The starting design is a nanobody that lays its three binding loops, CDR1, CDR2 and CDR3, against the target, a bacterial aldoketomutase.

Target sequence: MEIKSRFDHFNINVTDLDRSIAFYDKALGLRETGRKEASDGGFTLVYLGDGQSPFRLELTWLRDHATAPYELGENESHLCMRVAGDYDAVREHHRAMGCVCYENHDMGLYFINDPDDYWIEILPLK

Starting nanobody: EVQLVESGGGLVQPGGSLRLSCVGSGRYFNNRMMGWYRQAPGQEPEFLARIYTSGGTSYADSVKGRFTISRDLAKSTVYLQMDYLKPEDTAVYYCNAPGPSARFGAWGQGTQVTVSS

In silico complex, binder last:
Amino acid sequence: MEIKSRFDHFNINVTDLDRSIAFYDKALGLRETGRKEASDGGFTLVYLGDGQSPFRLELTWLRDHATAPYELGENESHLCMRVAGDYDAVREHHRAMGCVCYENHDMGLYFINDPDDYWIEILPLK
Amino acid sequence: EVQLVESGGGLVQPGGSLRLSCVGSGRYFNNRMMGWYRQAPGQEPEFLARIYTSGGTSYADSVKGRFTISRDLAKSTVYLQMDYLKPEDTAVYYCNAPGPSARFGAWGQGTQVTVSS
């Protein structure tokens, strides 16, 4: 049996949904493409898209975890985004936002962190 | 690059208190979450406390209620206040700025804490 699959989404849990939506819009141009809410208010899922692919970033908000940060452990995973246009100008935009958290000139990359300390690698889109 | 230097360790009697400091340098130090770990000889490092860029904190069960992590952005310093110290708290204490794949993280050189009568 040959299994065929495709990437669909990656999830992060966030403590303040509006804050995260605003961050991903301003930093990466990601826009809400869908939303799901529990009838009892226990959770909300927001899907963010890049307008270019079917892949989505899923933001999960849990009412019962909204007042404490998520424990990210050793922080061994990250999302990567390639950005079009002037890479140096995009980096200055992220510096002005105060979200750059790591820069490696020799590797030609930098990272930003979101409001819940999730890291996003930023690479140029050639 | 973030660089970290711990200080404030020493010898203390059981039941006593110490305040550890972690002075950070580097362009992005103030936008990194930070943690404290300790390691006794022959053991793996033990997580103790974390402070997130939001100011939120989390603690290992072994130290919850006795240890407090805090941060002074103006001084580029993270603190670990340790109260009600016990002999089993004896270890080298490290501060850490986690990063993806461990390759992008930073560790200090450590400061010794010894709790004995």

Residues are numbered sequentially along each chain, not by an antibody scheme. CDR1 lies along the target strand around C101, CDR2 meets the target's D117 and its loop from P69 to G73, and CDR3 reaches the target's F111 and W119. All structures and effects on binding here are computed, not measured. Each candidate is built from and compared with the reference, the best design so far.

Is N to Y at position 31, in CDR1, predicted to give a better binder? No, a worse one. The asparagine hydrogen-bonds to the target's N113 and to its backbone from G98 to V100. Tyrosine rests against the target's G98 and C101 but keeps only the main-chain bond to N113, so ring contact seems a poor substitute for the amide's bonds.

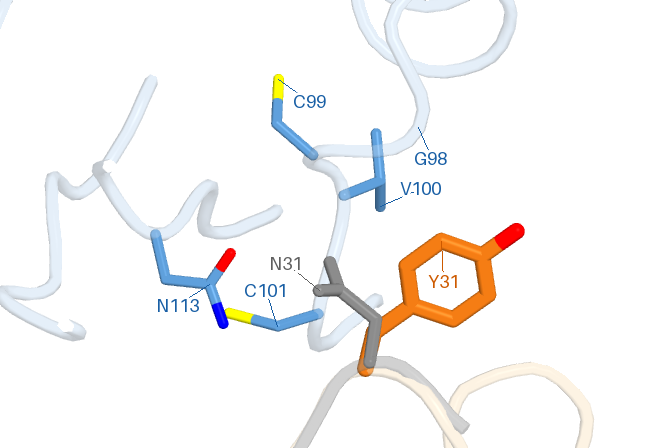
N to Y at position 31 near the target's G98, V100 and N113, with the old side chain gray, the new one orange and target residues blue. These views use one predicted model apiece and draw its polar contacts as dashes; the discussion ignores those that don't recur across predictions.

Could M to P at position 33, in CDR1, weaken the interaction? Unlikely; it is predicted to strengthen it. Methionine lies against the target's L72, N75 and D117, whereas proline meets its W119. The binder's Y37 and R50 also gain contact with the target's E74, and this resettling may matter more than proline itself. This candidate becomes the reference.

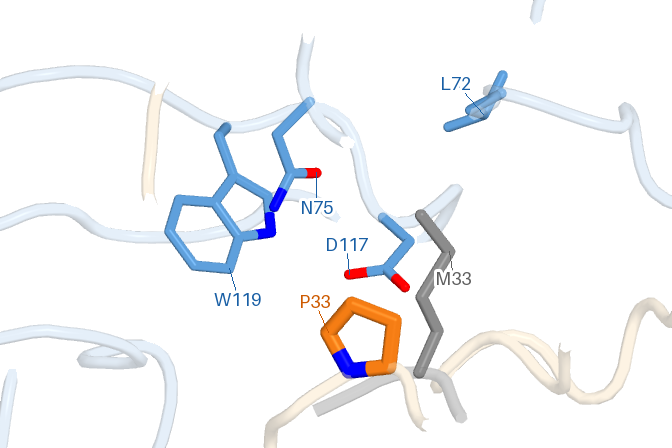
M to P at position 33, with the target's L72, N75, D117 and W119.

Is the binder expected to be worse after N to Y at position 31, G to N at position 99 and S to G at position 101? Yes, far worse. In the reference, the binder's G99 and S101 in CDR3 hydrogen-bond to the target's N75 through their backbones. The candidate cannot be placed reliably on the target, and this comparison cannot divide the blame among the changes.

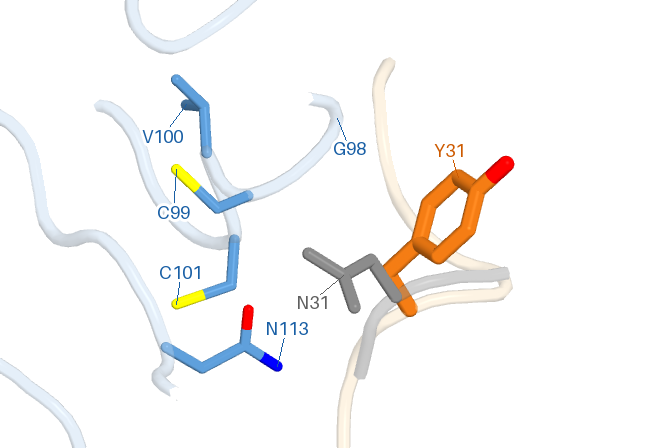
N to Y at position 31, with the target's G98 to C101 and N113.

If we introduce Y to N at position 52, G to D at position 99 and P to R at position 100, does predicted binding go down? Yes, sharply, and no dependable complex emerges. The binder's Y52 in CDR2 normally grips the target's loop around L72, while its P100 in CDR3 nestles against the target's Y102, F111 and W119. Charged arginine may suit that aromatic patch poorly, but its effect is not isolated.

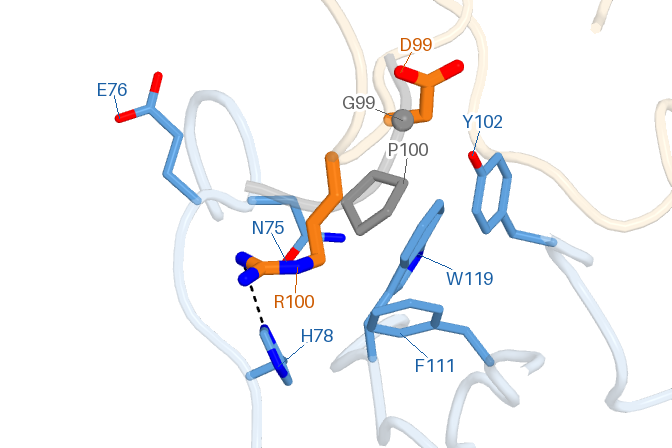
P to R at position 100 and G to D at position 99, with the target's N75, Y102, F111 and W119.

Suppose only Y to F at position 52 is swapped in. Would that be a predicted upgrade? No, a large downgrade. Tyrosine hydrogen-bonds to the backbone of the target's L72 and G73. Phenylalanine lacks the hydroxyl and sits against the target's P69 and D117, while the binder's R50 loses its snug fit with the target's G73 and E74. The hydroxyl probably holds this region in register.

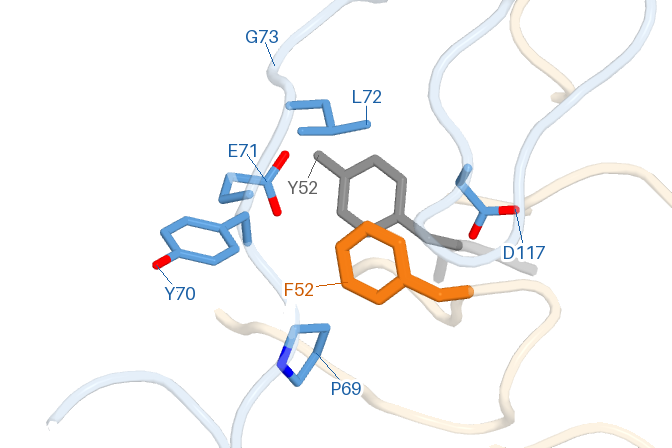
Y to F at position 52, with the target's P69 to G73 and D117.

Does G to A at position 105, in CDR3, improve modelled binding over the reference? No, it declines. Neither residue makes lasting contact with the target, yet the binder's S101 and A102 lose their backbone bonds to the target's N75 and E74. The added methyl group may alter the loop's shape.

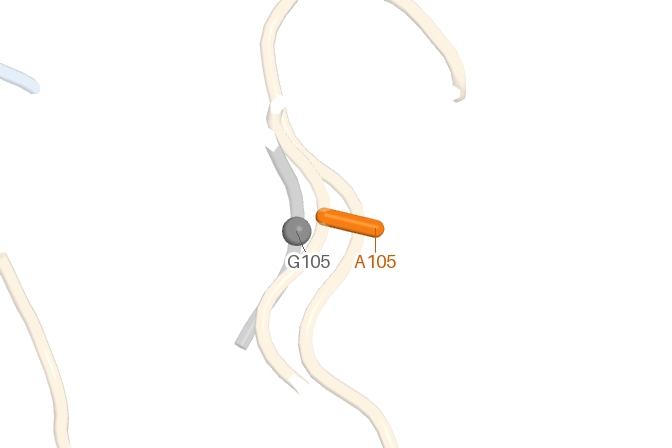
G to A at position 105, with no target residue close enough to draw.

Is P to F at position 98, in CDR3, predicted to bind better? No, worse. Proline only grazes the target's E74, N75 and W119, and phenylalanine merely brushes W119. Meanwhile the binder's R32 loses contact with W119 and its Y37 stops bonding to E74. The large ring seems to disturb its neighbors while offering little itself.

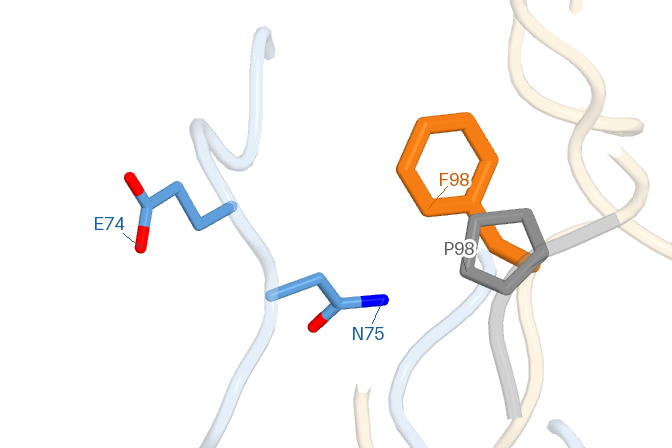
P to F at position 98, with the target's E74 and N75.

Could G to S at position 56, in CDR2, weaken the interaction? Yes, the prediction is that it does. Serine sits more firmly against the target's P69 than glycine does, but the binder's S54 comes away from the target's D116. This turn may depend on glycine's backbone freedom.

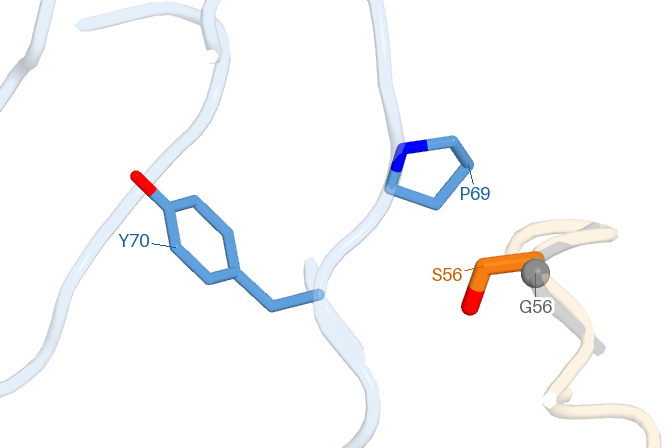
G to S at position 56, with the target's P69 and Y70.

Is the binder expected to be worse after R to D at position 50, in CDR2? Yes, much worse, with no trustworthy placement on the target. Arginine lies along the target's G73 and E74 and forms a salt bridge with E74. Aspartate is shorter and negative, so it presumably replaces that attraction with repulsion.

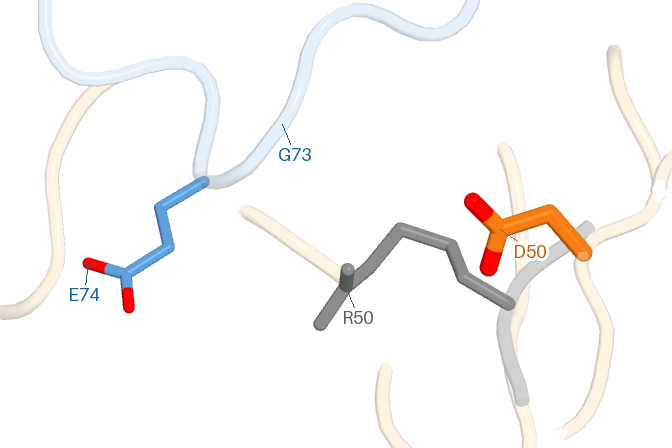
R to D at position 50, with the target's G73 and E74.

If we introduce P to S at position 33, does predicted binding go down? No, it goes up. Serine gives up proline's contact with the target's W119 and only skims its D117. The binder's P98 gains a backbone bond to the target's N75, but other contacts disappear, so the gain has no clear explanation. Serine is carried into the new reference.

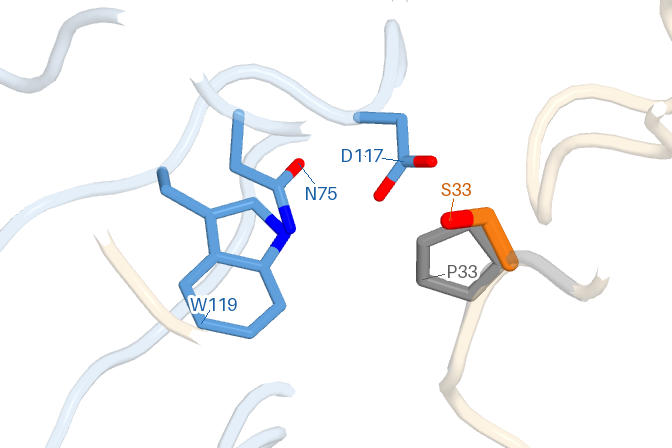
P to S at position 33, with the target's N75, D117 and W119.

Suppose Y to W at position 28, in CDR1, is swapped in. Would that be a predicted upgrade? No, a downgrade. Tyrosine covers the target's V100, C101 and E103 and hydrogen-bonds to its R95 and E103. Tryptophan covers much the same surface without those bonds, and its larger ring may fit less comfortably.

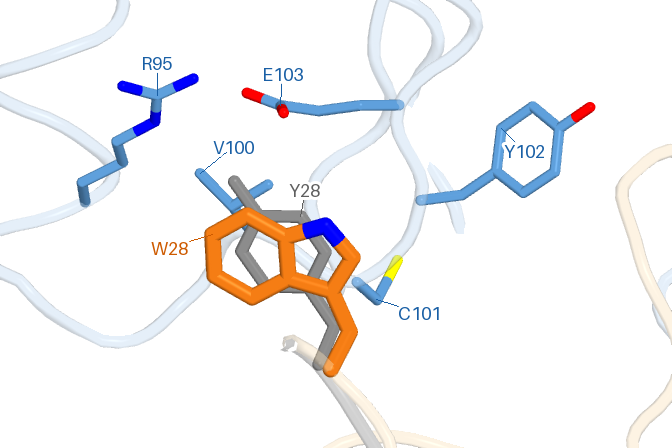
Y to W at position 28, with the target's R95 and V100 to E103.

Does Y to L at position 28 improve modelled binding? No, it is on a par, and the reference keeps tyrosine. Leucine also forfeits the hydrogen bonds, but lies along the target from V100 to E103, now including Y102, while the binder's T53 gains a bond to the target's N113. Tyrosine's bonds thus appear dispensable when the replacement fits well.

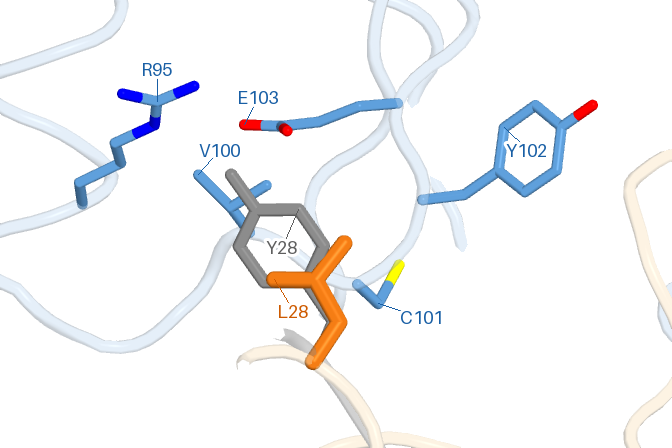
Y to L at position 28, with the target's R95 and V100 to E103.

Is G to S at position 105 predicted to give a better binder? No, a worse one. Like glycine and alanine, serine stays clear of the target, and the contacts offer no explanation. An effect on the shape of CDR3 is again possible.

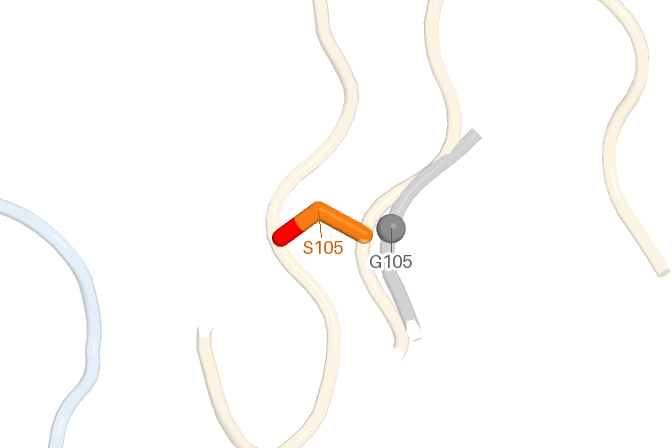
G to S at position 105, with no target residue within drawing range.

Could G to N at position 99, on its own, weaken the interaction? Yes, severely, according to the prediction, which finds no convincing bound arrangement. Glycine bonds to the target's N75 through its backbone, and a side chain may crowd that approach or bend the loop. This fits both earlier candidates that replaced this glycine.

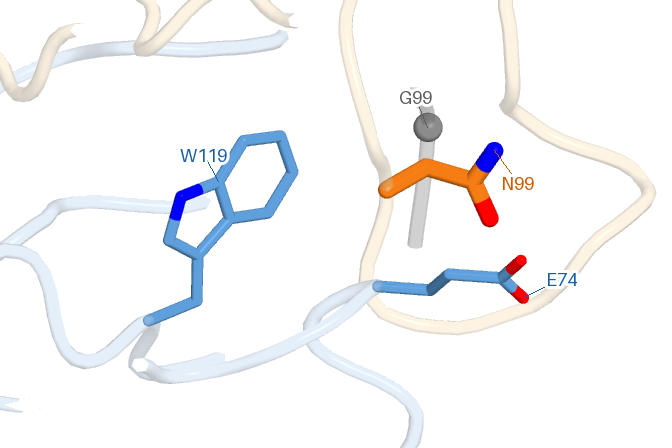
G to N at position 99, with the target's E74 and W119.

Is the binder expected to be worse after Y to L at position 28, S to K at position 33 and G to S at position 105? No, it is expected to bind better. Lysine reaches where serine hardly does, forming a salt bridge with the target's D117 and hydrogen bonds to its N75 and the D117 backbone. Leucine again follows the target strand, and S105 stays off the interface. Neither of those helped alone, which suggests a role for lysine, but it is not tested separately and the gain belongs to the combination. All three changes enter the reference.

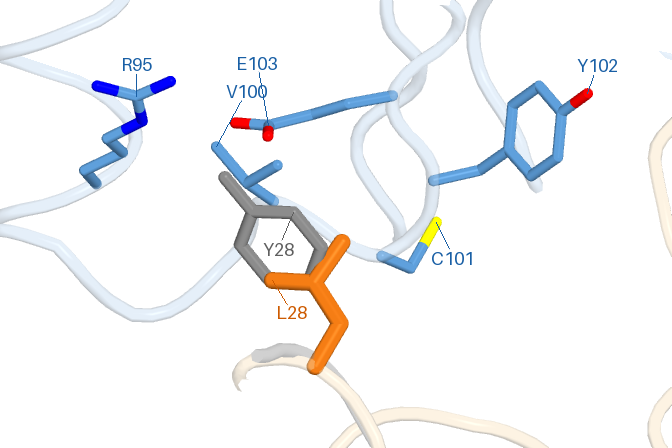
Y to L at position 28, with the target's R95 and V100 to E103.

If we introduce K to E at position 33, does predicted binding go down? Yes, it drops steeply. Glutamate still hydrogen-bonds to the target's N75, but puts a negative charge beside its D117 in place of the salt bridge. The binder's G99 also loses its bond to N75. Charge appears to matter greatly here.

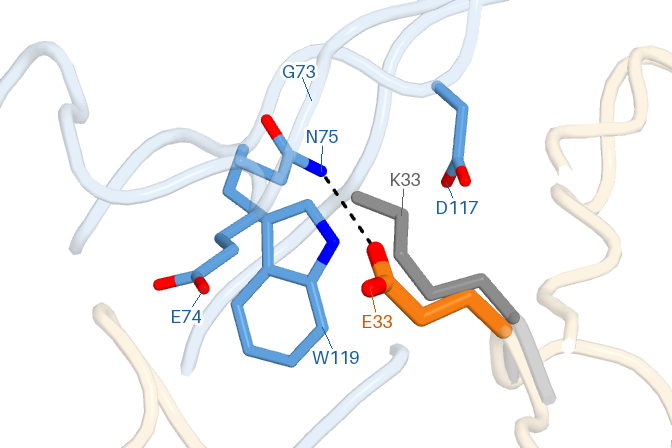
K to E at position 33, with the target's G73 to N75, D117 and W119.

Suppose R to S at position 32, in CDR1, is swapped in. Would that be a predicted upgrade? No, a downgrade. Arginine stretches across the target's C101 and W119, while serine scarcely reaches C101, and the binder's L28 loses contact with C101 too. With no salt bridge involved, arginine's value probably lies in its length.

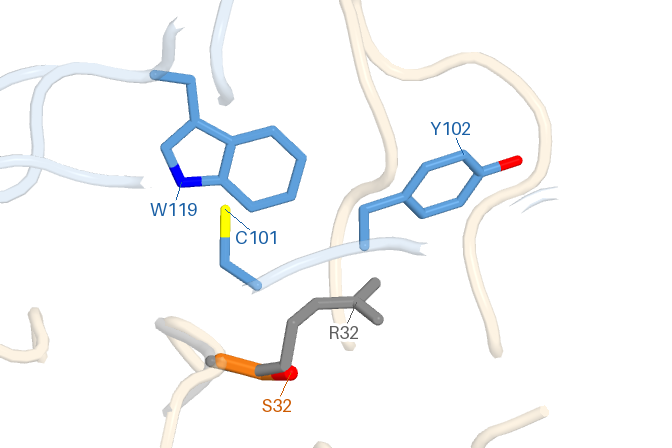
R to S at position 32, with the target's C101, Y102 and W119.

Does Y to K at position 52 improve modelled binding? No, it declines greatly. Lysine forms a salt bridge with the target's E71 and touches its P69, but abandons tyrosine's bonds to the L72 and G73 backbone and its contact with D117. The binder's K33 also loses some of its hold. A new charge pair apparently cannot replace a ring with a well-placed hydroxyl.

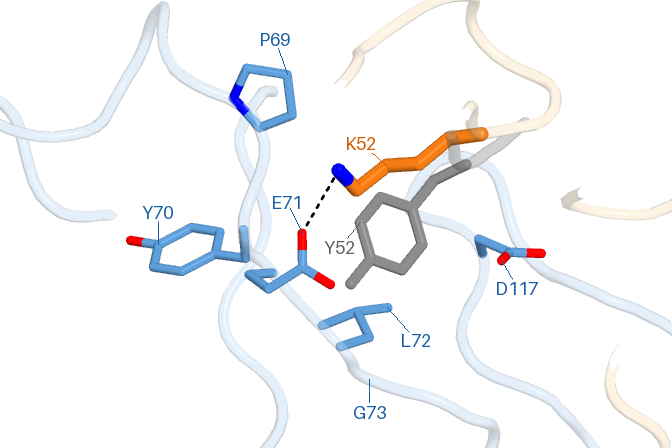
Y to K at position 52, with the target's P69 to G73 and D117.

The best design overall differs from the start by Y to L at position 28, M to K at position 33 and G to S at position 105. It is predicted to bind far better than the start, with a confidently modelled interface.

Final nanobody: EVQLVESGGGLVQPGGSLRLSCVGSGRLFNNRKMGWYRQAPGQEPEFLARIYTSGGTSYADSVKGRFTISRDLAKSTVYLQMDYLKPEDTAVYYCNAPGPSARFSAWGQGTQVTVSS

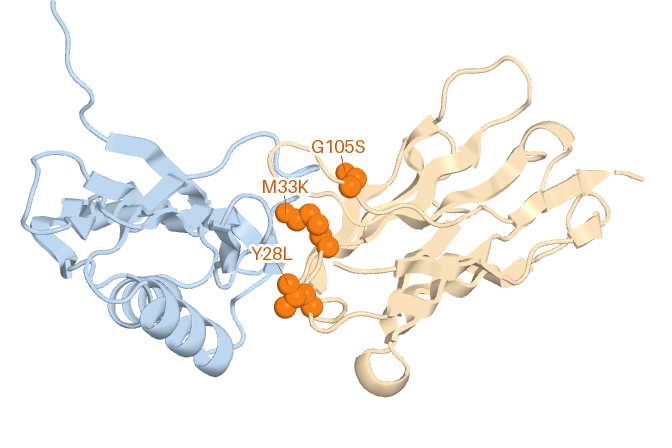
The whole final complex, with the target pale blue, the binder pale orange and the side chains that differ from the start as orange spheres.

The predictions favor a binder that meets this target's acidic residues with well-placed positive charges: R50 facing the target's E74, and K33 facing its D117. They favor tyrosine at binder position 52, bonding to the target's L72 and G73 backbone. Along the target strand around C101, they favor leucine or tyrosine at binder position 28, asparagine's amide at 31 and a long side chain at 32. In CDR3, they favor keeping G99 beside the target's N75 and the compact P98, while P100 covers the target's aromatic patch, though it is never changed alone.

The changes to avoid are negative charge at binder positions 33 and 50, bulky rings at 31 and 98, tryptophan at 28, and replacing Y52, G56 or G99. Serine at 105 is present in the best design, but as a single change it is predicted to bind less well than glycine.